# Reading an antibody interface with RfaH

An arginine projects from a loop of the transcriptional antiterminator RfaH from Polynucleobacter, beside a helix bearing another arginine. The binder at this site is an antibody Fv. All structures and binding outcomes here are computer predictions, not measurements.

Target sequence: MNWYVIHTKPRQEFRAQENLQNQGFEVYLPTISKEVIRSKSLEAKPEPLFARYLFIQLDQLHSNWFPIRSTRGVHQMLRFGMNTDPVKVPNELLELIKEQAKSFGQTTQKIFESNEQVMIQEGPMKGLSGSFQEIQQQANGEMRAMVLIDLLGKLQKIQVPVATLSKLH

Starting design: VH: EVQLVESGGGLVQPGRSLRLSCAASGFTFSKYDMHWVRQVPGKGLEWVSGIDDDSGNTGYVKSVKGRFTISRDNAKNSLYLQMNSLRAEDTALYYCVKFPENDDDDLGDDSWGQGTLVTVSS VL: DIQMTQSPSTLSASVGDRVTITCRASQSISDYLAWYQQKPGKAPKFLIYKADTLARGTPSRFSGSGDGTEFSLTISSLQPDDFATYYCLELLSDPNTFGQGTKVEIK

In silico complex, binder last:
């Protein structure tokens, strides 16, 4: 059994993983955790560590390789050239990737960076913009953000529910 | 605004061929997978065929595989379905469809045409 | 191929009722499920993507849930405009498969 690289279609890494697993293949899709705002709260959402890539374990003698290319979400097996064999992944490299993914998975990528410009979308301060400072978790699990805003030429720190903020582009 | 306009339907005898066309506008056609879905009047929906954005993959429901060919022309913003060896059970309203099947969070408008009727009868 | 089993086939309800339609996949489709509404003589209308995400313009009385093989569409308070046929669709793999449909009728 050897590990190989699947090149997926853009933003279809999880679809490819699910379809390959449903065909009985063992696959590994390394992910990171990323903050998203959903229903007025922060949620952690998995995102591919390497966009467009996942790993598949195949046996040269017993695996049926043919249906892999026609699997929805799959673009091709990665090769170095048009007429070469598929790229094999050394077990040591795969274990390193698993360790890196585990390390990233212990922390969730933040949705807002310190001093990032944001706009308040709800509440008495709706429509104001300011500079994001930090997030504080309330005892009930609710997330509130500290935002520095300019009120009449004076900078003020205010606290708003994090779900009311959006990024300014 | 997304618009999909089907054409090419009609009355044909069994064993004959018909070619459906779909003209797309209001979105970047070459970035999206496209599909044909059919519906016998008064009955449910059946996915017929799909083609990805660069024509690298095509798919067909089992009952049409080998008889129907999906294709696209991204320069003309057009989707096609070549239907050969038509059978009575192919009688249906055929829709050109852009599904919300990408994983990105901005789905935009999902769009269906109004359909083009294919009747296969002696 | 994935089979989608939708139930009930027909549902009689009154305005203001809470209704729930279910869809079962023959194998895991993760959350790659969409819901559509269709009225006679019209093309289907997109309601919900990724099992629980409302499409733009879908009224908030609609909600979706499920992951894997079991999915549901709920209308919290049925309105006159909601009498229609509803379809689930799996978007995981080719061939994509519709459920058989659920007709929601006035009681």
């Amino acid at each position: 059994m050897n590990w190989y690289v699947i090149h997926t279609k853009p933003r279809q890494e999880f679809r490819a993983q699910e379809n390959l697993q449903n065909q009985g293949f063992e696959v590994y899709l390394p992910t990171i955790s990323k903050e998203v705002i959903r229903s007025k709260s922060l949620e952690a959402k998995p995102e591919p560590l390497f966009a467009r890539y996942l790993f598949i374990q195949l046996d040269q003698l017993h695996s049926n390789w043919f249906p892999i290319r026609s699997t929805r979400g799959v673009h091709q097996m990665l090769r170095f050239g048009m007429n070469t064999d598929p790229v094999k992944v050394p077990n040591e490299l795969l274990e390193l990737i698993k360790e890196q993914a585990k390390s990233f998975g212990q922390t969730t990528q933040k949705i807002f960076e310190s001093n990032e410009q944001v706009m308040i979308q709800e509440g008495p301060m709706k429509g104001l913009s300011g500079s994001f400072q930090e997030i504080q978790q309330q005892a009930n699990g609710e997330m509130r953000a500290m935002v520095l805003i300019d009120l009449l030429g004076k900078l003020q720190k205010i606290q708003v529910p994090v779900a009311t903020l959006s990024k300014l582009h | 605004e997304v618009q999909l306009v089907e054409s090419g339907g009609g009355l044909v005898q069994p064993g004959r061929s018909l070619r459906l066309s779909c003209a797309a506008s209001g979105f970047t056609f070459s970035k999206y997978d496209m599909h044909w879905v059919r519906q016998v009047p008064g009955k449910g929906l059946e996915w017929v065929s799909g083609i990805d954005d660069d024509s690298g993959n095509t798919g067909y429901v089992k009952s049409v595989k080998g008889r129907f060919t999906i294709s696209r022309d991204n320069a003309k913003n057009s989707l096609y379905l070549q239907m050969n060896s038509l059978r009575a059970e192919d009688t249906a309203l055929y829709y050109c469809v852009k599904f919300p099947e990408n994983d990105d969070d901005d789905l935009g408008d999902d769009s269906w045409g109004q359909g083009t009727l294919v009747t296969v009868s002696s | 191929d994935i089979q989608m089993t939708q139930s009930p086939s027909t549902l009689s309800a009154s305005v203001g009722d809470r209704v729930t339609i279910t869809c079962r996949a023959s194998q895991s489709i993760s959350d790659y499920l969409a819901w559509y509404q269709q009225k006679p003589g019209k093309a289907p209308k997109f309601l919900i993507y990724k099992a629980d995400t409302l499409a733009r313009g879908t009224p908030s009385r609609f909600s979706g849930s499920g992951d894997g093989t079991e999915f549901s569409l709920t209308i919290s308070s049925l309105q006159p405009d909601d009498f229609a046929t509803y379809y689930c669709l799996e978007l995981l793999s080719d061939p994509n498969t519709f459920g058989q449909g659920t007709k929601v009728e006035i009681k």

Numbering is sequential along each chain. Binder residues carry the prefix VH or VL, and unprefixed residues belong to the target. Initially, the third light-chain loop, CDR-L3, meets helical R15, E18 and N19 and the loop residue R72, while heavy-chain acids pair with K9, R11 and R72. The starting design is the first lead.

## 1. VL L91->V

VL L91 hydrogen-bonds to R15 through its backbone. Shortening it to valine leaves computed binding about level, and the lead stands. The bond survives, as one would expect of a main-chain contact.

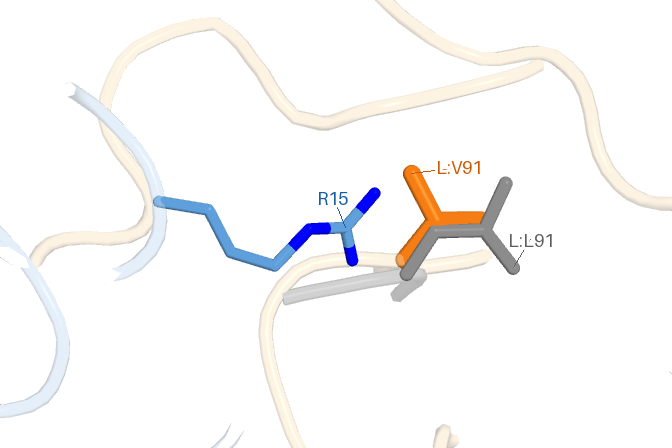
VL L91->V beside R15, with the old side chain gray, the new one orange and target residues blue. The close-ups each come from a single predicted structure, whose polar contacts are dashed; only those that persist from model to model count as bonds in the text.

## 2. VL L91->P and VL D94->Q

VL L91 supplies that backbone bond, and VL D94 forms a salt bridge with R72. This variant is strongly disfavored by the calculation and is dropped. No reliable pose emerges. Proline constrains the backbone and glutamine removes a charge, so either could be responsible.

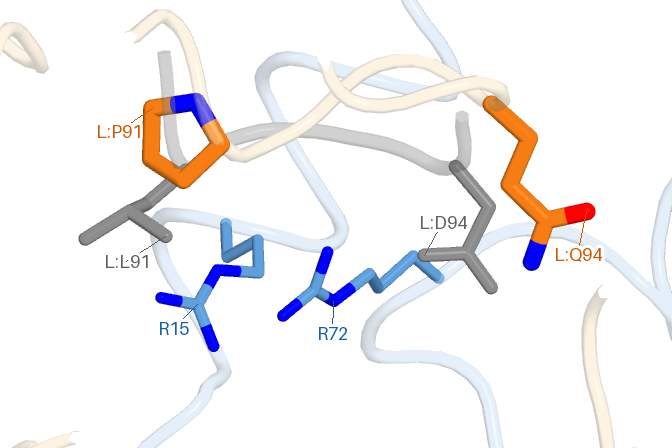
VL L91->P and VL D94->Q with R15 and R72, overlaid on the earlier pose.

## 3. VL S30->Y and VL L92->Y

VL S30 rests against E18, while VL L92 lies across R15, E18 and N19. Computed binding falls sharply, so neither mutation is kept. The Fv cannot be placed with confidence, perhaps because the rings crowd the helix.

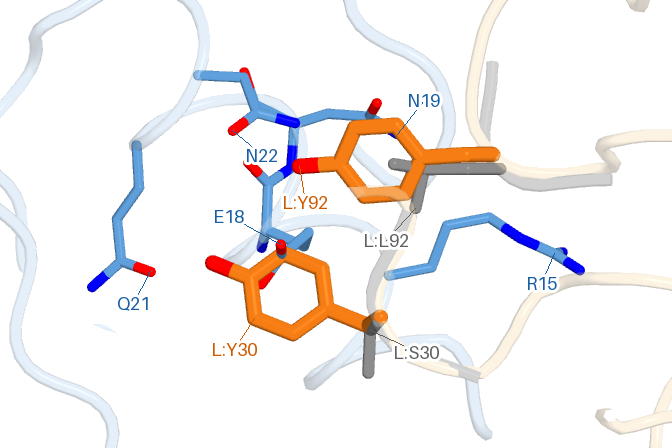
VL S30->Y and VL L92->Y near R15, E18, N19 and N22, overlaid on the earlier pose.

## 4. VH D103->E

VH D103, in CDR-H3, touches R11. Predicted binding hardly moves, and the starting design remains the current lead. Glutamate pairs with K45 instead, while VH E101 loses its backbone bond to R15; these changes may cancel.

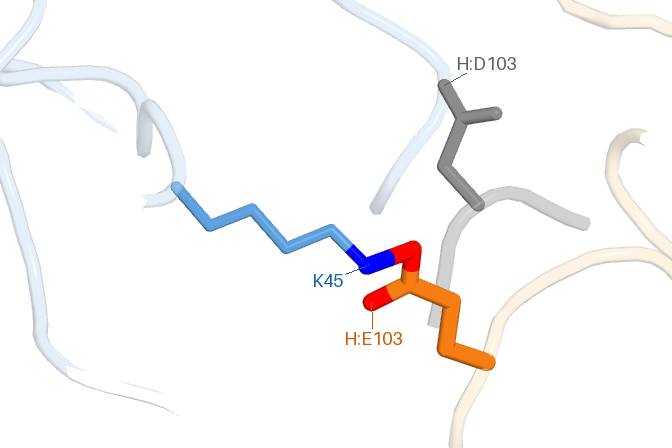
VH D103->E with K45, the old binder superposed on the new pose.

## 5. VL S93->L

VL S93 only grazes N19 and R72. Leucine is predicted to boost binding, and this variant becomes the current lead.

The pose shifts. VL L93 settles against E18 and bonds to R72 through its backbone, VH N57 reaches S70 and R72, and VL Q27 bonds to N22. VH E101 gives up its bond to R15 and its salt bridge with R72. The gain probably reflects the reseated interface as well as leucine's larger nonpolar surface.

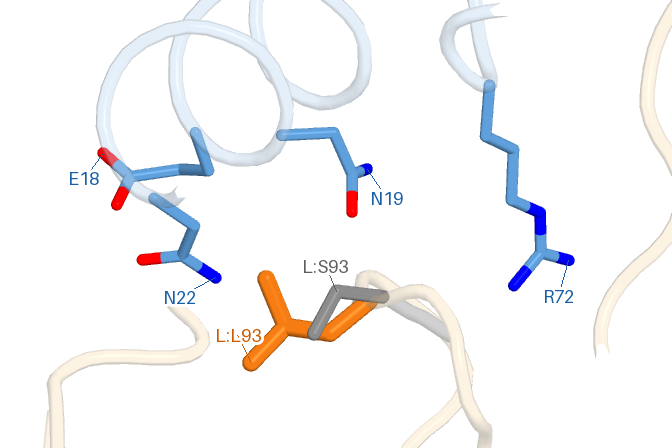
VL S93->L with E18, N19, N22 and R72, the old binder superposed on the new pose.

## 6. VH N57->T and VL D31->E

VH N57 bonds to the S70 backbone and leans on T71 and R72, while VL D31 pairs with R38. The result is a large predicted loss, with no dependable pose, and the variant is discarded. Both mutations preserve charge but alter reach or shape, and their effects cannot be separated.

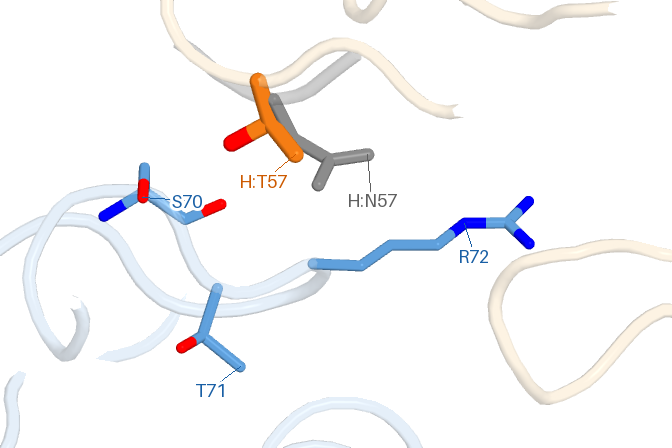
VH N57->T with S70, T71 and R72, overlaid on the earlier pose.

## 7. VH D52->E and VH D103->E

VH D52 forms a salt bridge with K9, and VH D103 touches R11. Lengthening both is expected to give a much weaker binder, so the lead stays. The pose becomes uncertain. Because VH D103->E alone is neutral in the starting design, suspicion falls on VH position 52, although the background now differs.

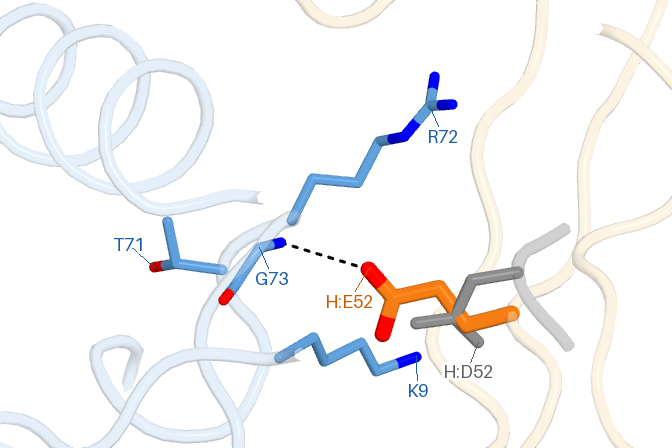
VH D52->E with K9, T71, R72 and G73.

## 8. VH N57->W and VL D52->Y

VH N57 contacts S70, T71 and R72. VL D52 pairs with R38 but also sits near the like-charged E43. Computed binding goes up substantially, and both mutations enter the current lead.

VH W57 lies against T71 and R72 without the S70 bond, VL Y52 rests on R38, and VL D31 gains a salt bridge with K45. Aromatic rings offer broad surfaces to arginine side chains, and tyrosine also removes the likely repulsion from E43. Neither mutation can be credited alone.

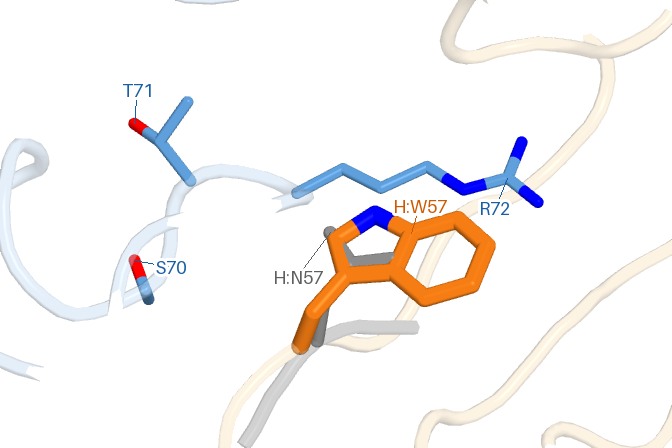
VH N57->W with S70, T71 and R72.

## 9. VL Y52->D and VL L92->D

VL Y52 touches R38, while VL L92 covers R15 and E18. The calculation heavily disfavors this pair, and it is set aside.

The aspartates form salt bridges with R38 and R15, respectively, but VL D92 also lies near E18. The pose moves, and R15 loses its contacts with VH E101 and VL L91. New salt bridges apparently cannot repay the disruption.

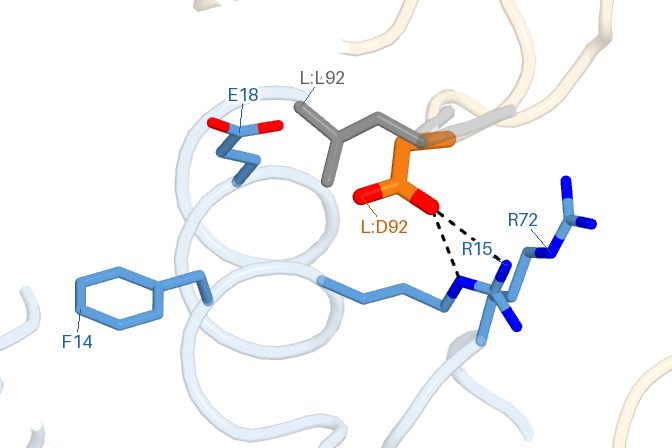
VL L92->D with F14, R15, E18 and R72.

## 10. VH D52->Y and VH D54->Y

Both aspartates, in CDR-H2, pair with K9. Replacing them is predicted to diminish binding greatly, and the lead is unchanged. VH Y52 still touches K9, but VH Y54 finds no lasting partner. Lost charge pairing, added bulk or both could explain the drop.

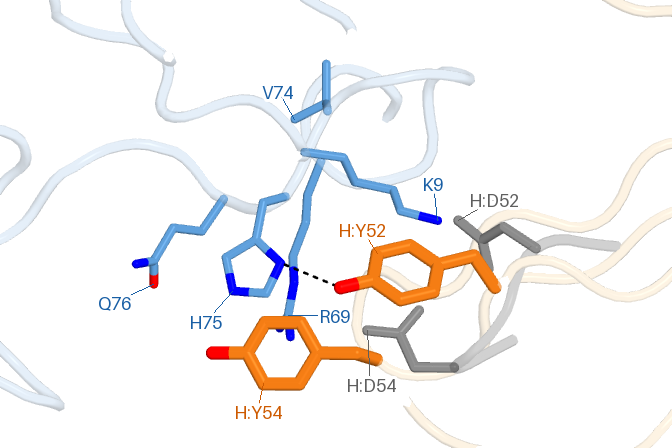
VH D52->Y and VH D54->Y with K9, R69, V74, H75 and Q76.

## 11. VH D33->K and VH G56->L

VH D33 lies at the fringe of R15 and R72, and VH G56 just brushes R69 and S70. Computed binding goes down, so the variant is not retained.

Lysine brings positive charge close to R15, plausibly repelling it, and leucine makes only glancing contacts. VH D103 gains Q12 and R15 as partners, but VH D53 loses K9 and VH W57 loses T71.

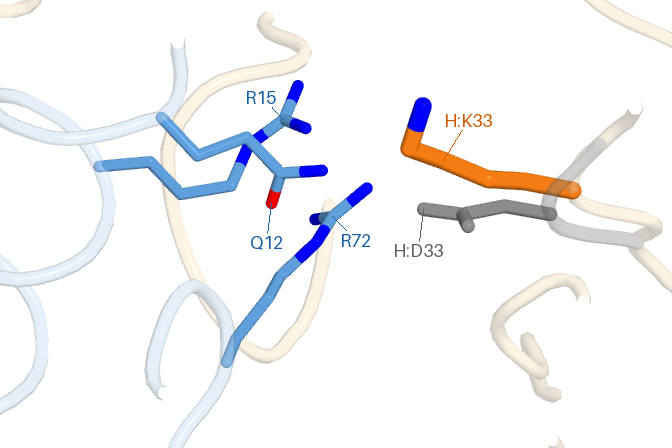
VH D33->K with Q12, R15 and R72.

## 12. VL N96->Y

VL N96 hydrogen-bonds to R72. Tyrosine brings a predicted loss, and asparagine stays.

The ring both bonds to R72 and presses against it, yet VL L93 and VL D94 lose their contacts with that arginine, and VH E101 loses its salt bridge with R15. The larger residue seems to gain contact at its neighbors' expense.

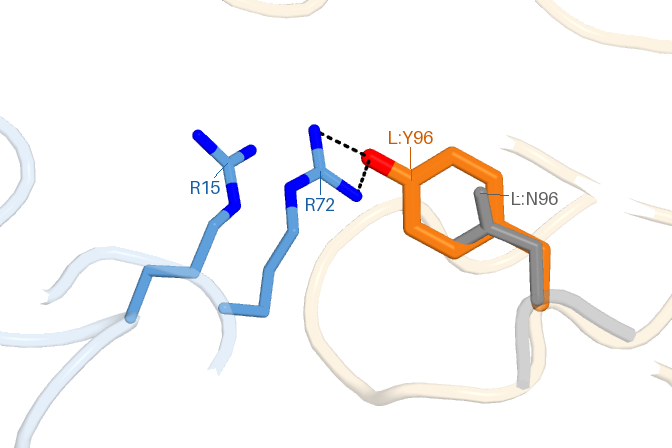
VL N96->Y with R15 and R72.

## 13. VH W57->D and VH D103->Y

VH W57 lies on T71 and R72, whereas VH D103 now has no stable partner. This variant is expected to be a far weaker binder and is not carried forward. No trustworthy pose is found. Losing the tryptophan's surface is a likely cause, though the tyrosine may contribute.

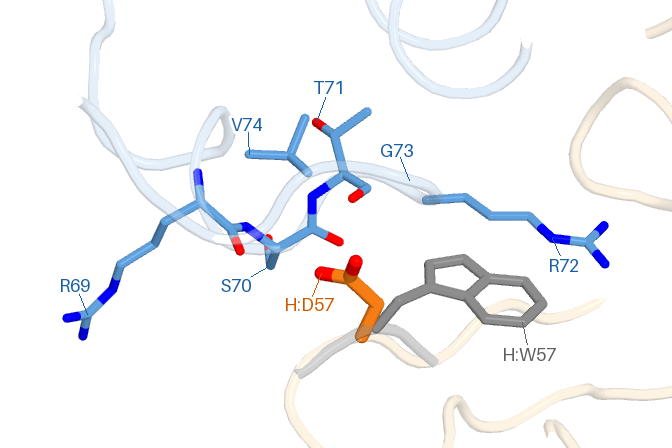
VH W57->D with target residues R69 through V74, overlaid on the earlier pose.

## 14. VL D94->Y

VL D94 touches R72 and bonds to N19 through its backbone. With this single mutation, computed binding drops steeply, and the lead holds. The pose is unresolved. As the variant containing glutamine here also fares poorly, the position may need aspartate's small size or its charge.

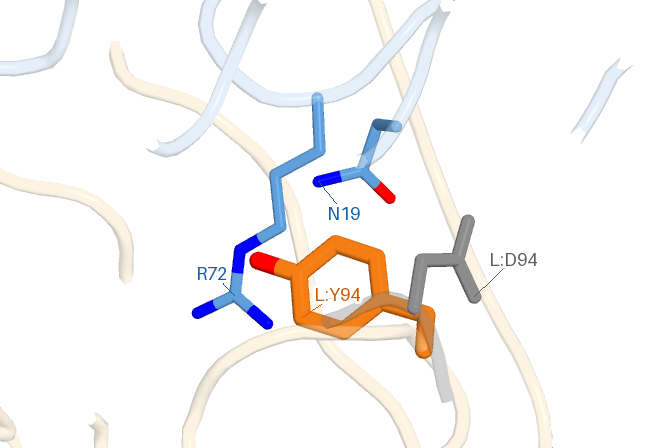
VL D94->Y with N19 and R72.

## 15. VL L91->I

VL L91 still makes its backbone bond to R15. The calculation shows no clear preference for isoleucine, so leucine remains. The bond persists, as with valine, suggesting that the exact aliphatic shape matters little.

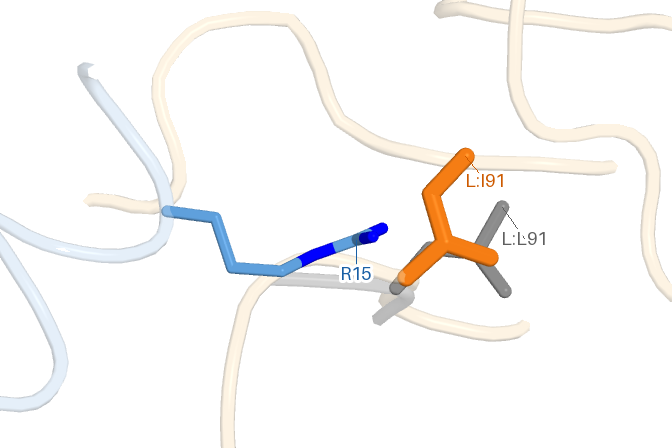
VL L91->I with R15.

## 16. VH D54->N

VH D54 forms a salt bridge with K9. Predicted binding is essentially unchanged, and the mutation is not adopted. Asparagine hydrogen-bonds to K9, and VH D52 adds contact with that lysine. This charge appears dispensable while neighboring acids remain.

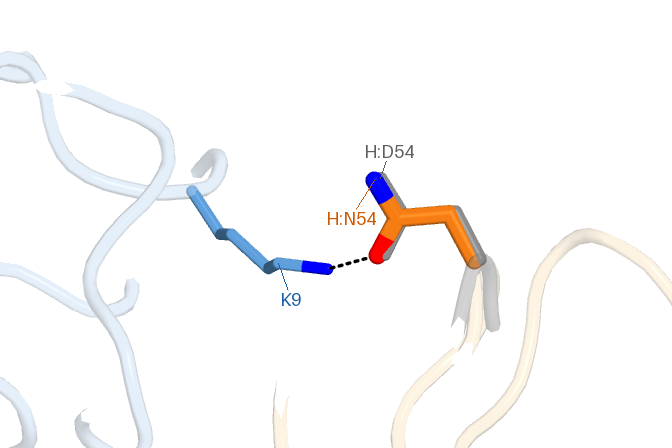
VH D54->N with K9.

## What this target wants

The best design is variant 8, which carries VL S93->L, VH N57->W and VL D52->Y. It has a confidently modelled interface and is predicted to bind far better than the start.

Final design: VH: EVQLVESGGGLVQPGRSLRLSCAASGFTFSKYDMHWVRQVPGKGLEWVSGIDDDSGWTGYVKSVKGRFTISRDNAKNSLYLQMNSLRAEDTALYYCVKFPENDDDDLGDDSWGQGTLVTVSS VL: DIQMTQSPSTLSASVGDRVTITCRASQSISDYLAWYQQKPGKAPKFLIYKAYTLARGTPSRFSGSGDGTEFSLTISSLQPDDFATYYCLELLLDPNTFGQGTKVEIK

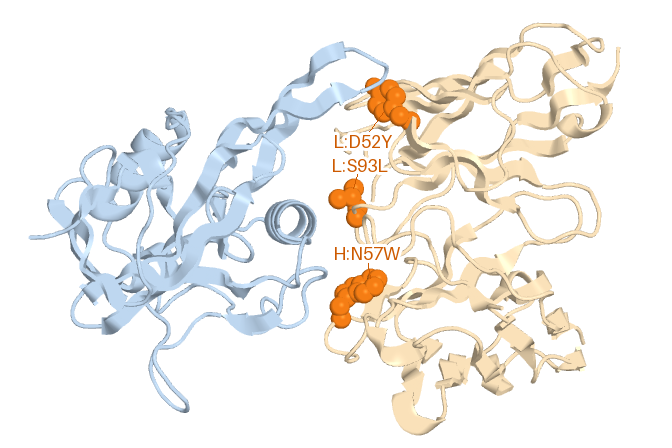
The final complex, with the target pale blue, the binder pale orange and side chains that differ from the start as orange spheres.

The predictions favor short acids around K9 at VH 52 to 54, with asparagine tolerated at VH 54. VH E101 pairs with R15 and R72, and VL D31 with K45. Aromatic rings are favored as a pair: tryptophan at VH 57 against T71 and R72, and tyrosine at VL 52 against R38.

CDR-L3 holds the helix and R72, largely through backbone bonds. Here the calculation favors an aliphatic residue at VL 91, leucines at VL 92 and 93, aspartate at VL 94 and asparagine at VL 96.

Avoid tyrosine at VL 94 or 96. Evidence from paired mutations also cautions against proline at VL 91, a ring or acid at VL 92, larger residues at VH 52 and positive charge near R15. Although the site is rich in basic residues, an added salt bridge does not by itself ensure a predicted gain.